The binder covers a patch near the N-terminus of a site-specific integrase from Bacillales, where stretches of β-strand and their adjoining loops present a mixture of charged, polar and aliphatic side chains. It is a nanobody of 117 residues, numbered sequentially along the chain rather than by an antibody scheme. All structures and binding effects described here are computed estimates, and only experiment could confirm them.

The target sequence is: MRSYSVEKTIRKNGEHSVVLVDEGLNIVEEVALFLQYLEGKGMALNTTESYCRGLKEYFTWLSREGLRFYEVNKRSMISFIDFIKSEDVGKKEEKSARTINKYLATVASFYRYYEGVVLTTFPLSS

The starting nanobody is: QVQLVESGGGLVQAGDSLRLSCAASGRTSSLIKMGWFRQAPGKERERVASISAGDGSTDYADSVKGRFTISRDNAKRTLYLQMNTLKPEDTAVYYCAALDLYYELYWGQGTQVTVSS

Predicted complex (target, then binder):
């Protein structure tokens, strides 16, 4: 499973931004393009940073599953929901429903941008 | 415009300690993350440890956790790798790497670490 980090940056125009970086110190390009798009629509830094943290969790899960982001289907997304609910980091913690919903909304927005598989339905509404 | 120069490599015996240094020069204020990588003969280059320039958070390969410590001296513009309890499996060329805020990745020339049994 690959390690990812959220890093703060400055765009060429001087605006503060964030990027997702893999363990090889490479930029995750598909995330960078998506966040750049959101920034271009006027999204605030705190919101784009939150999106980047959600995608850190998602790309960590993709790495665990051996999937590229364009290989995900509805059945795979149920596995992601289970992953974000699990106690799999060094301390046993459960994520709140608010955090889970935020991550799912982030992933849905990410896929809408790429016109790939749209993962829009989750069993978190109860 | 960032140059990285590693030093501190050498031949040591199993169980010994060694500290690697990476001197950074040029536009180092633009660096967002730095790390140590290693490559043994016939193997792919692998991450050993990394450190964020922002909050100082660190990450380690499982094979070195508890034995190696990455640290940074911003005033000296130097990255360190303290390697304790060295094993023959740690034998490799060690590279310093840095990522800047313009997404450019810089590499040093490498320093050889050889651990004999």

In the starting model, the target's L25 lies among the binder's K33, F37, L99 and L105. The binder's K33 also forms a salt bridge with target E7 and a hydrogen bond to S5. From CDR2, S52 and D59 hydrogen-bond to the target's E7 and S3 respectively, while framework residue R47 pairs with target E23. In CDR3, L99 reaches target V21, and Y103 rests against V19 and I27 with a hydrogen bond to R11. Each variant is made from, and compared with, the best design so far, here called the working design.

For I32K, in CDR1, predicted binding goes down sharply. The original isoleucine only grazes the target's E7, K8, T9 and V19, but with lysine in its place the complex can no longer be modelled with confidence. Although E7 might seem a natural partner for a positive charge, it is already paired with the binder's K33, and the target's K8 is also nearby. An extra charge may be poorly accommodated here, or the isoleucine may help to shape its own loop. The substitution is discarded.

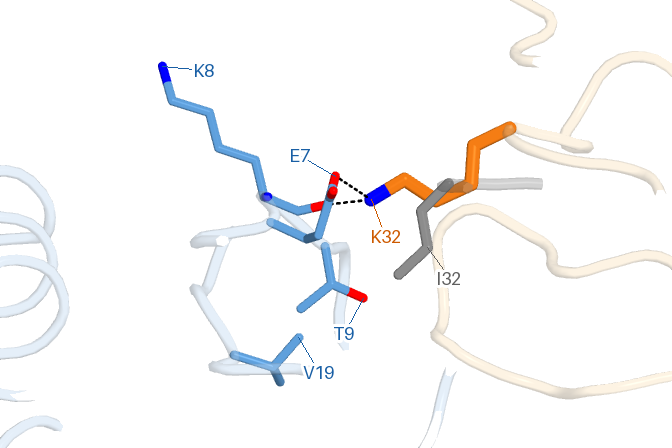
I32K beside target residues E7, K8, T9 and V19, with the old side chain in gray, the new one in orange and the target's residues in blue. Here and below, any dashes link polar atoms that lie close in one sampled model; the text follows the consensus of the predictions, so the two can differ.

The short version for L99Y, in CDR3, is that binding is likely to be much worse. Leucine sits against the target's V21 and L25, a good match of aliphatic surfaces, whereas the tyrosine variant yields no reliable binding arrangement. A plausible inference is that the long, rigid ring does not fit a space suited to leucine. L99 is retained.

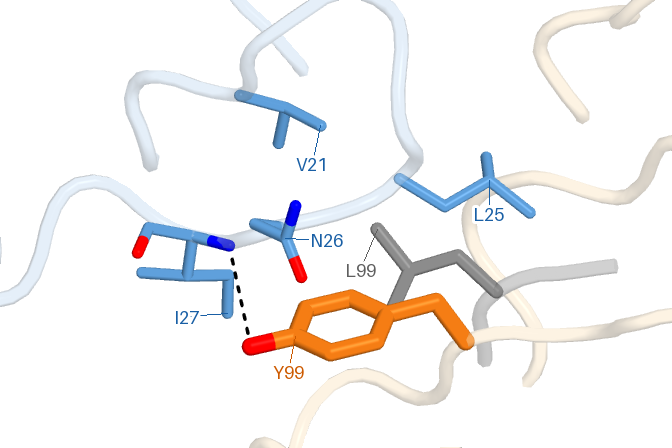
L99Y with target residues V21, L25, N26 and I27.

Introduced into CDR3, L105T is a predicted improvement for binding. Leucine makes nonpolar contact with the target's L25, and threonine instead forms a hydrogen bond to the backbone of that residue. Since other binder side chains already surround L25, satisfying a main-chain polar group may be worth more than one further hydrophobic contact. L105T enters the working design.

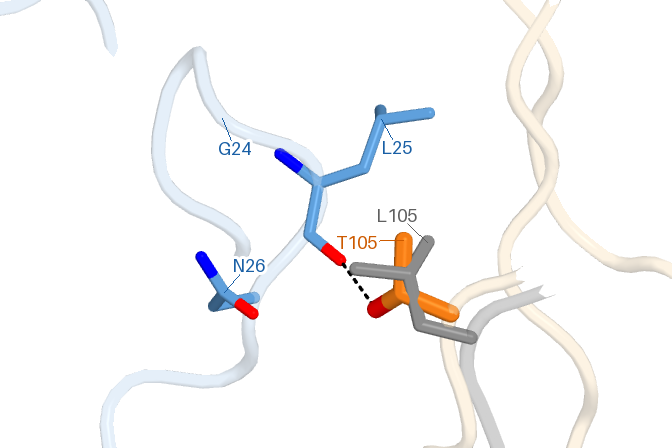
L105T with target residues G24, L25 and N26.

The binder with S30I, in CDR1, is a weaker predicted hit than the working design. Neither serine nor isoleucine makes sustained contact with the target, so the interface offers no direct explanation. An exposed hydrophobic group or a shift in loop preference might be responsible. Serine stays.

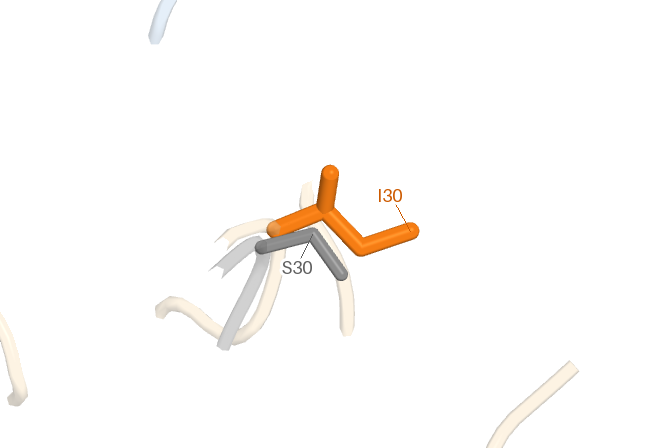
S30I, with no target residue close enough to be drawn.

With G54S, in CDR2, predicted binding stays put. Glycine has no consistent contact with the target, and serine merely brushes K8. The position appears to have room for a small polar side chain without offering it a useful partner, and the substitution is not carried forward.

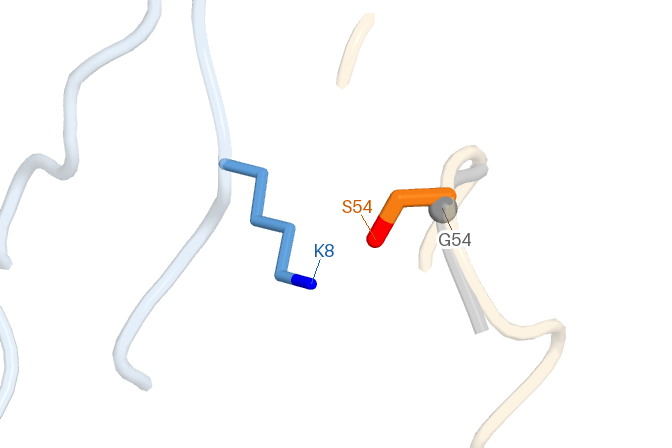
G54S with target residue K8.

In short, Y102F in CDR3 likely leaves binding unchanged. The tyrosine lies at the limit of contact with the target's K12, while phenylalanine settles against it more fully. Aromatic rings can pack well along a lysine side chain, but the closer contact brings no evident advantage, and the hydroxyl seems dispensable. The working design keeps tyrosine.

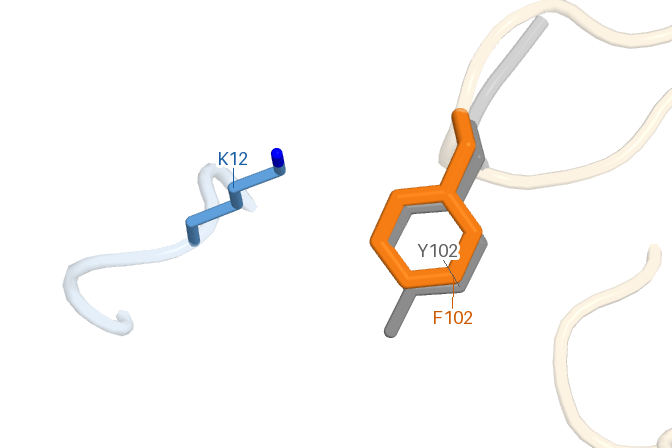
Y102F with target residue K12.

Placed at the base of CDR3, A97I is a major setback for predicted binding. Alanine makes only glancing contact with the target's L25, and the isoleucine variant cannot be placed on the target with confidence. A light contact need not mean that there is space to fill: a larger side chain may crowd the binder's own residues around L25. The substitution is rejected.

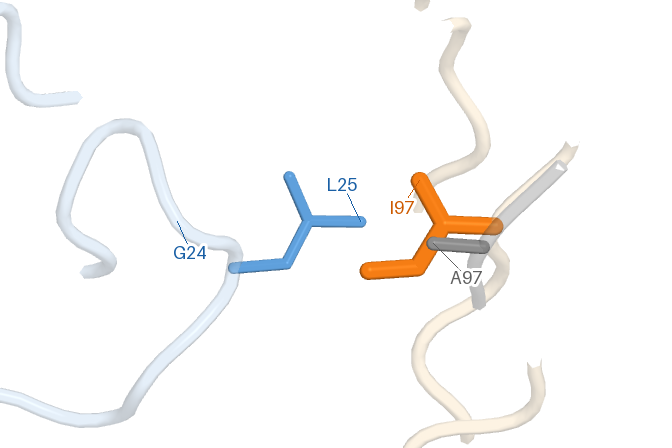
A97I with target residues G24 and L25.

Carrying L99I in CDR3, the binder is expected to bind more weakly than the working design. Leucine contacts the target's V21 and L25, whereas isoleucine keeps L25 but exchanges V21 for the polar N26. The two side chains have the same composition and differ in where they branch. Together with the tyrosine result, this suggests that the site selects for the shape of leucine, and that hydrophobicity alone is insufficient. L99 remains.

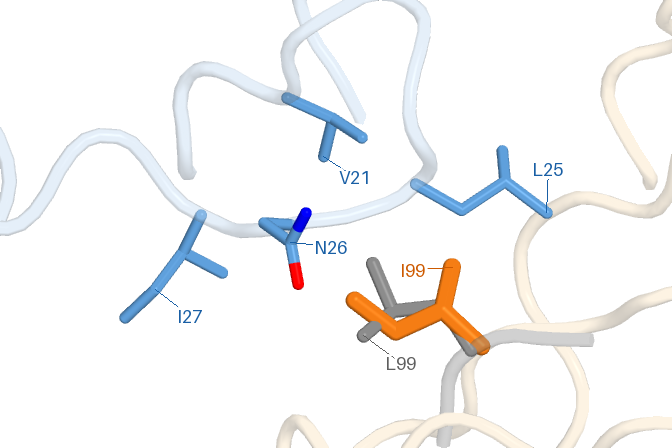
L99I with target residues V21, L25, N26 and I27.

For Y103I, also in CDR3, computed binding holds about level. Isoleucine preserves the tyrosine's packing against the target's V19 and I27 and adds contact with T9. Elsewhere, the binder's I32 gains contact with target E7, Y102 meets target I10, and L101 forms a backbone-to-backbone hydrogen bond with I10. Against this, the binder's K33 loses its packing and salt bridge with E7, and L99 loses contact with target L25. These gains and losses may roughly cancel, and the variant is not adopted.

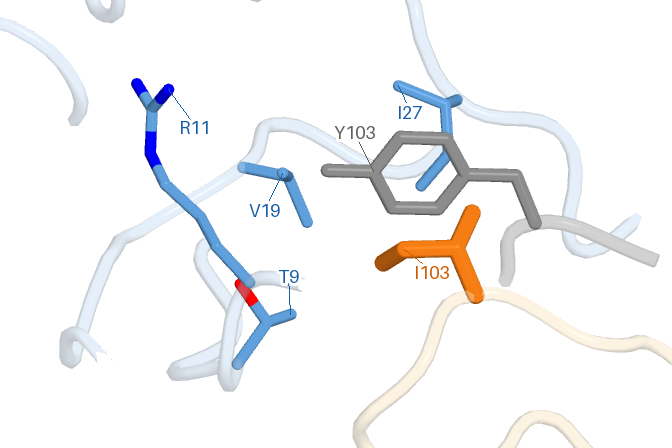
Y103I with target residues T9, R11, V19 and I27.

The brief verdict on L101N, in CDR3, is likely better binding. Leucine only skims the target's T9 and I10. Asparagine packs against both, and forms hydrogen bonds to T9 and to the backbone of I10. Its short amide side chain can both donate and accept hydrogen bonds, which probably suits this stretch of strand better than a purely nonpolar group. L101N joins L105T in the working design.

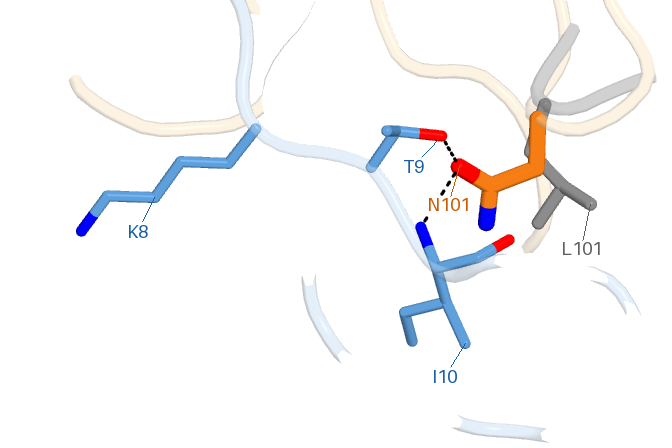
L101N with target residues K8, T9 and I10.

Introduced again, now alongside N101, G54S is a neutral change for predicted binding. As before, glycine has no lasting contact and serine comes just within reach of the target's K8. The altered CDR3 thus seems to make little difference to this CDR2 position, and glycine is kept.

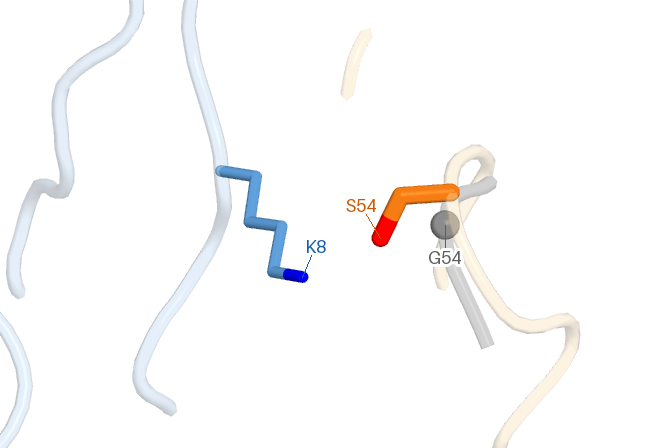
G54S in the design containing N101, with target residue K8.

The binder with Y103I, also revisited alongside N101, is a weaker predicted hit than the working design. Both side chains lie against the target's V19 and I27, so the contacts do not account for the decline. This time, however, isoleucine adds no contact with T9. One possibility is that N101 already engages the T9 and I10 segment, leaving little to offset the loss of the ring. A substitution tolerated in one background can evidently be costly in another, and Y103 stays.

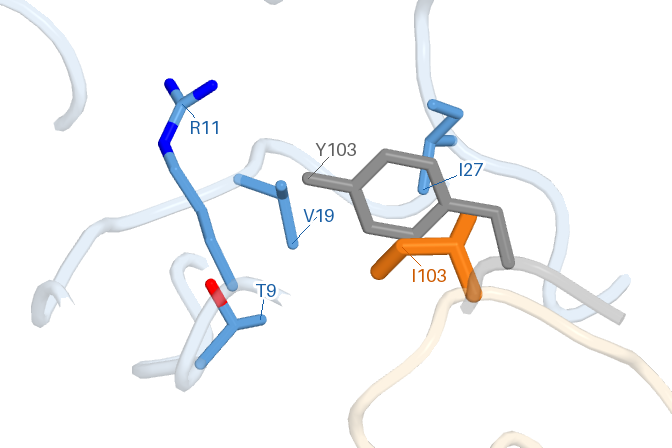
Y103I in the design containing N101, with target residues T9, R11, V19 and I27.

With A97L, at the base of CDR3, predicted binding goes down. Alanine just reaches the target's L25, and leucine, despite its size, achieves only marginal contact with G24 and L25. The penalty is less severe than for isoleucine, although the backgrounds differ. Both results are consistent with a position where added bulk is hard to accommodate and buys little packing. Alanine is retained.

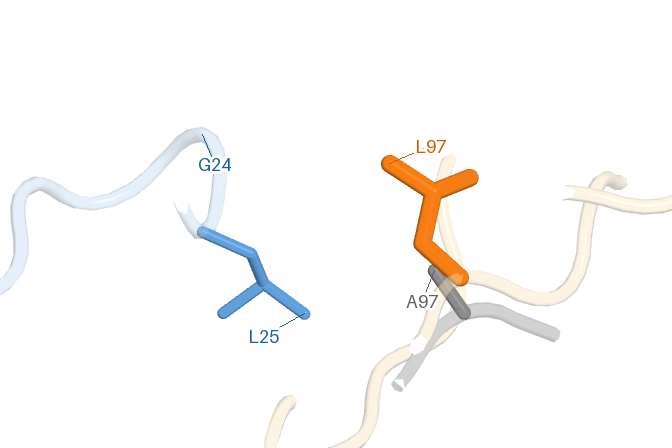
A97L with target residues G24 and L25.

Put briefly, Y102K in CDR3 likely makes no difference to binding. In the current working design the tyrosine packs against the target's K12, and the substitution places a second positive charge near that lysine. The binder's N101 loses its packing against target T9 and I10, while I32 gains packing against E7 and T9. Flexible lysines can turn their charges toward solvent, which may limit the repulsion. As with phenylalanine, the position appears permissive, and the substitution is not kept.

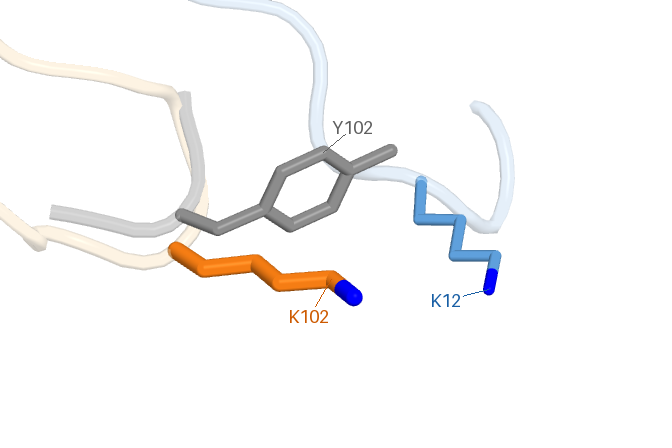
Y102K with target residue K12.

Introduced into CDR1, G35S is predicted to be neutral for binding. Glycine has only a faint contact with the target's L25, whereas serine packs against it. The small side chain apparently fits, but a polar hydroxyl may have little to offer a leucine. The working design is left as it is.

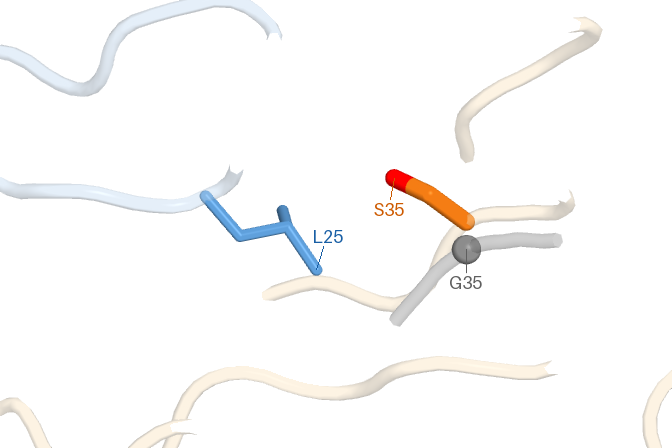
G35S with target residue L25.

The best design overall is the starting nanobody with L105T+L101N. Its predicted binding is far better than that of the start, and its modelled interface is moderately confident.

Its sequence is: QVQLVESGGGLVQAGDSLRLSCAASGRTSSLIKMGWFRQAPGKERERVASISAGDGSTDYADSVKGRFTISRDNAKRTLYLQMNTLKPEDTAVYYCAALDNYYETYWGQGTQVTVSS

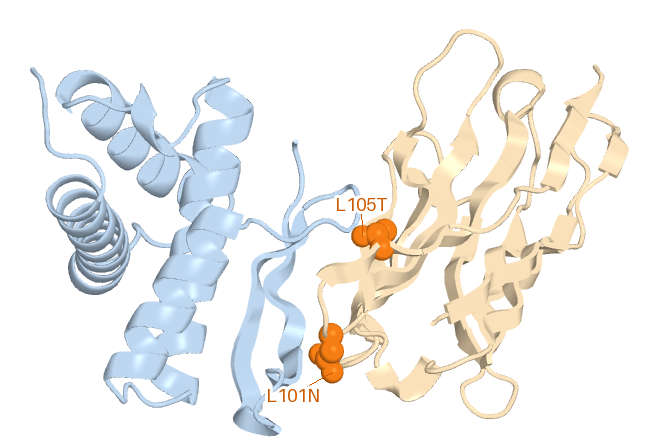
The whole final complex, with the target in pale blue, the binder in pale orange and the side chains that differ from the start as orange spheres.

For this target, the predictions favor a closely fitted nonpolar center supported by hydrogen bonds to the target's backbone. The center is the target's L25, contacted by the binder's F37, K33 and L99, with leucine preferred at position 99, where it also reaches V21. Tyrosine is the safer choice at binder position 103, over target V19 and I27. The modelled gains come from replacing leucines with short polar residues that have specific partners: asparagine at 101 for target T9 and the I10 backbone, and threonine at 105 for the L25 backbone. The binder's K33, R47, S52 and D59 maintain contacts with the target's S3, S5, E7 and E23, although their importance is untested by substitution.

The predictions argue against bulk at binder position 97, tyrosine or isoleucine at 99, lysine at 32 and isoleucine at 30. Positions 35, 54 and 102 tolerate the substitutions examined but show no computed benefit from them. Here a new polar group appears to help when it finds a hydrogen-bonding partner, while additional contact alone does not reliably improve predicted binding.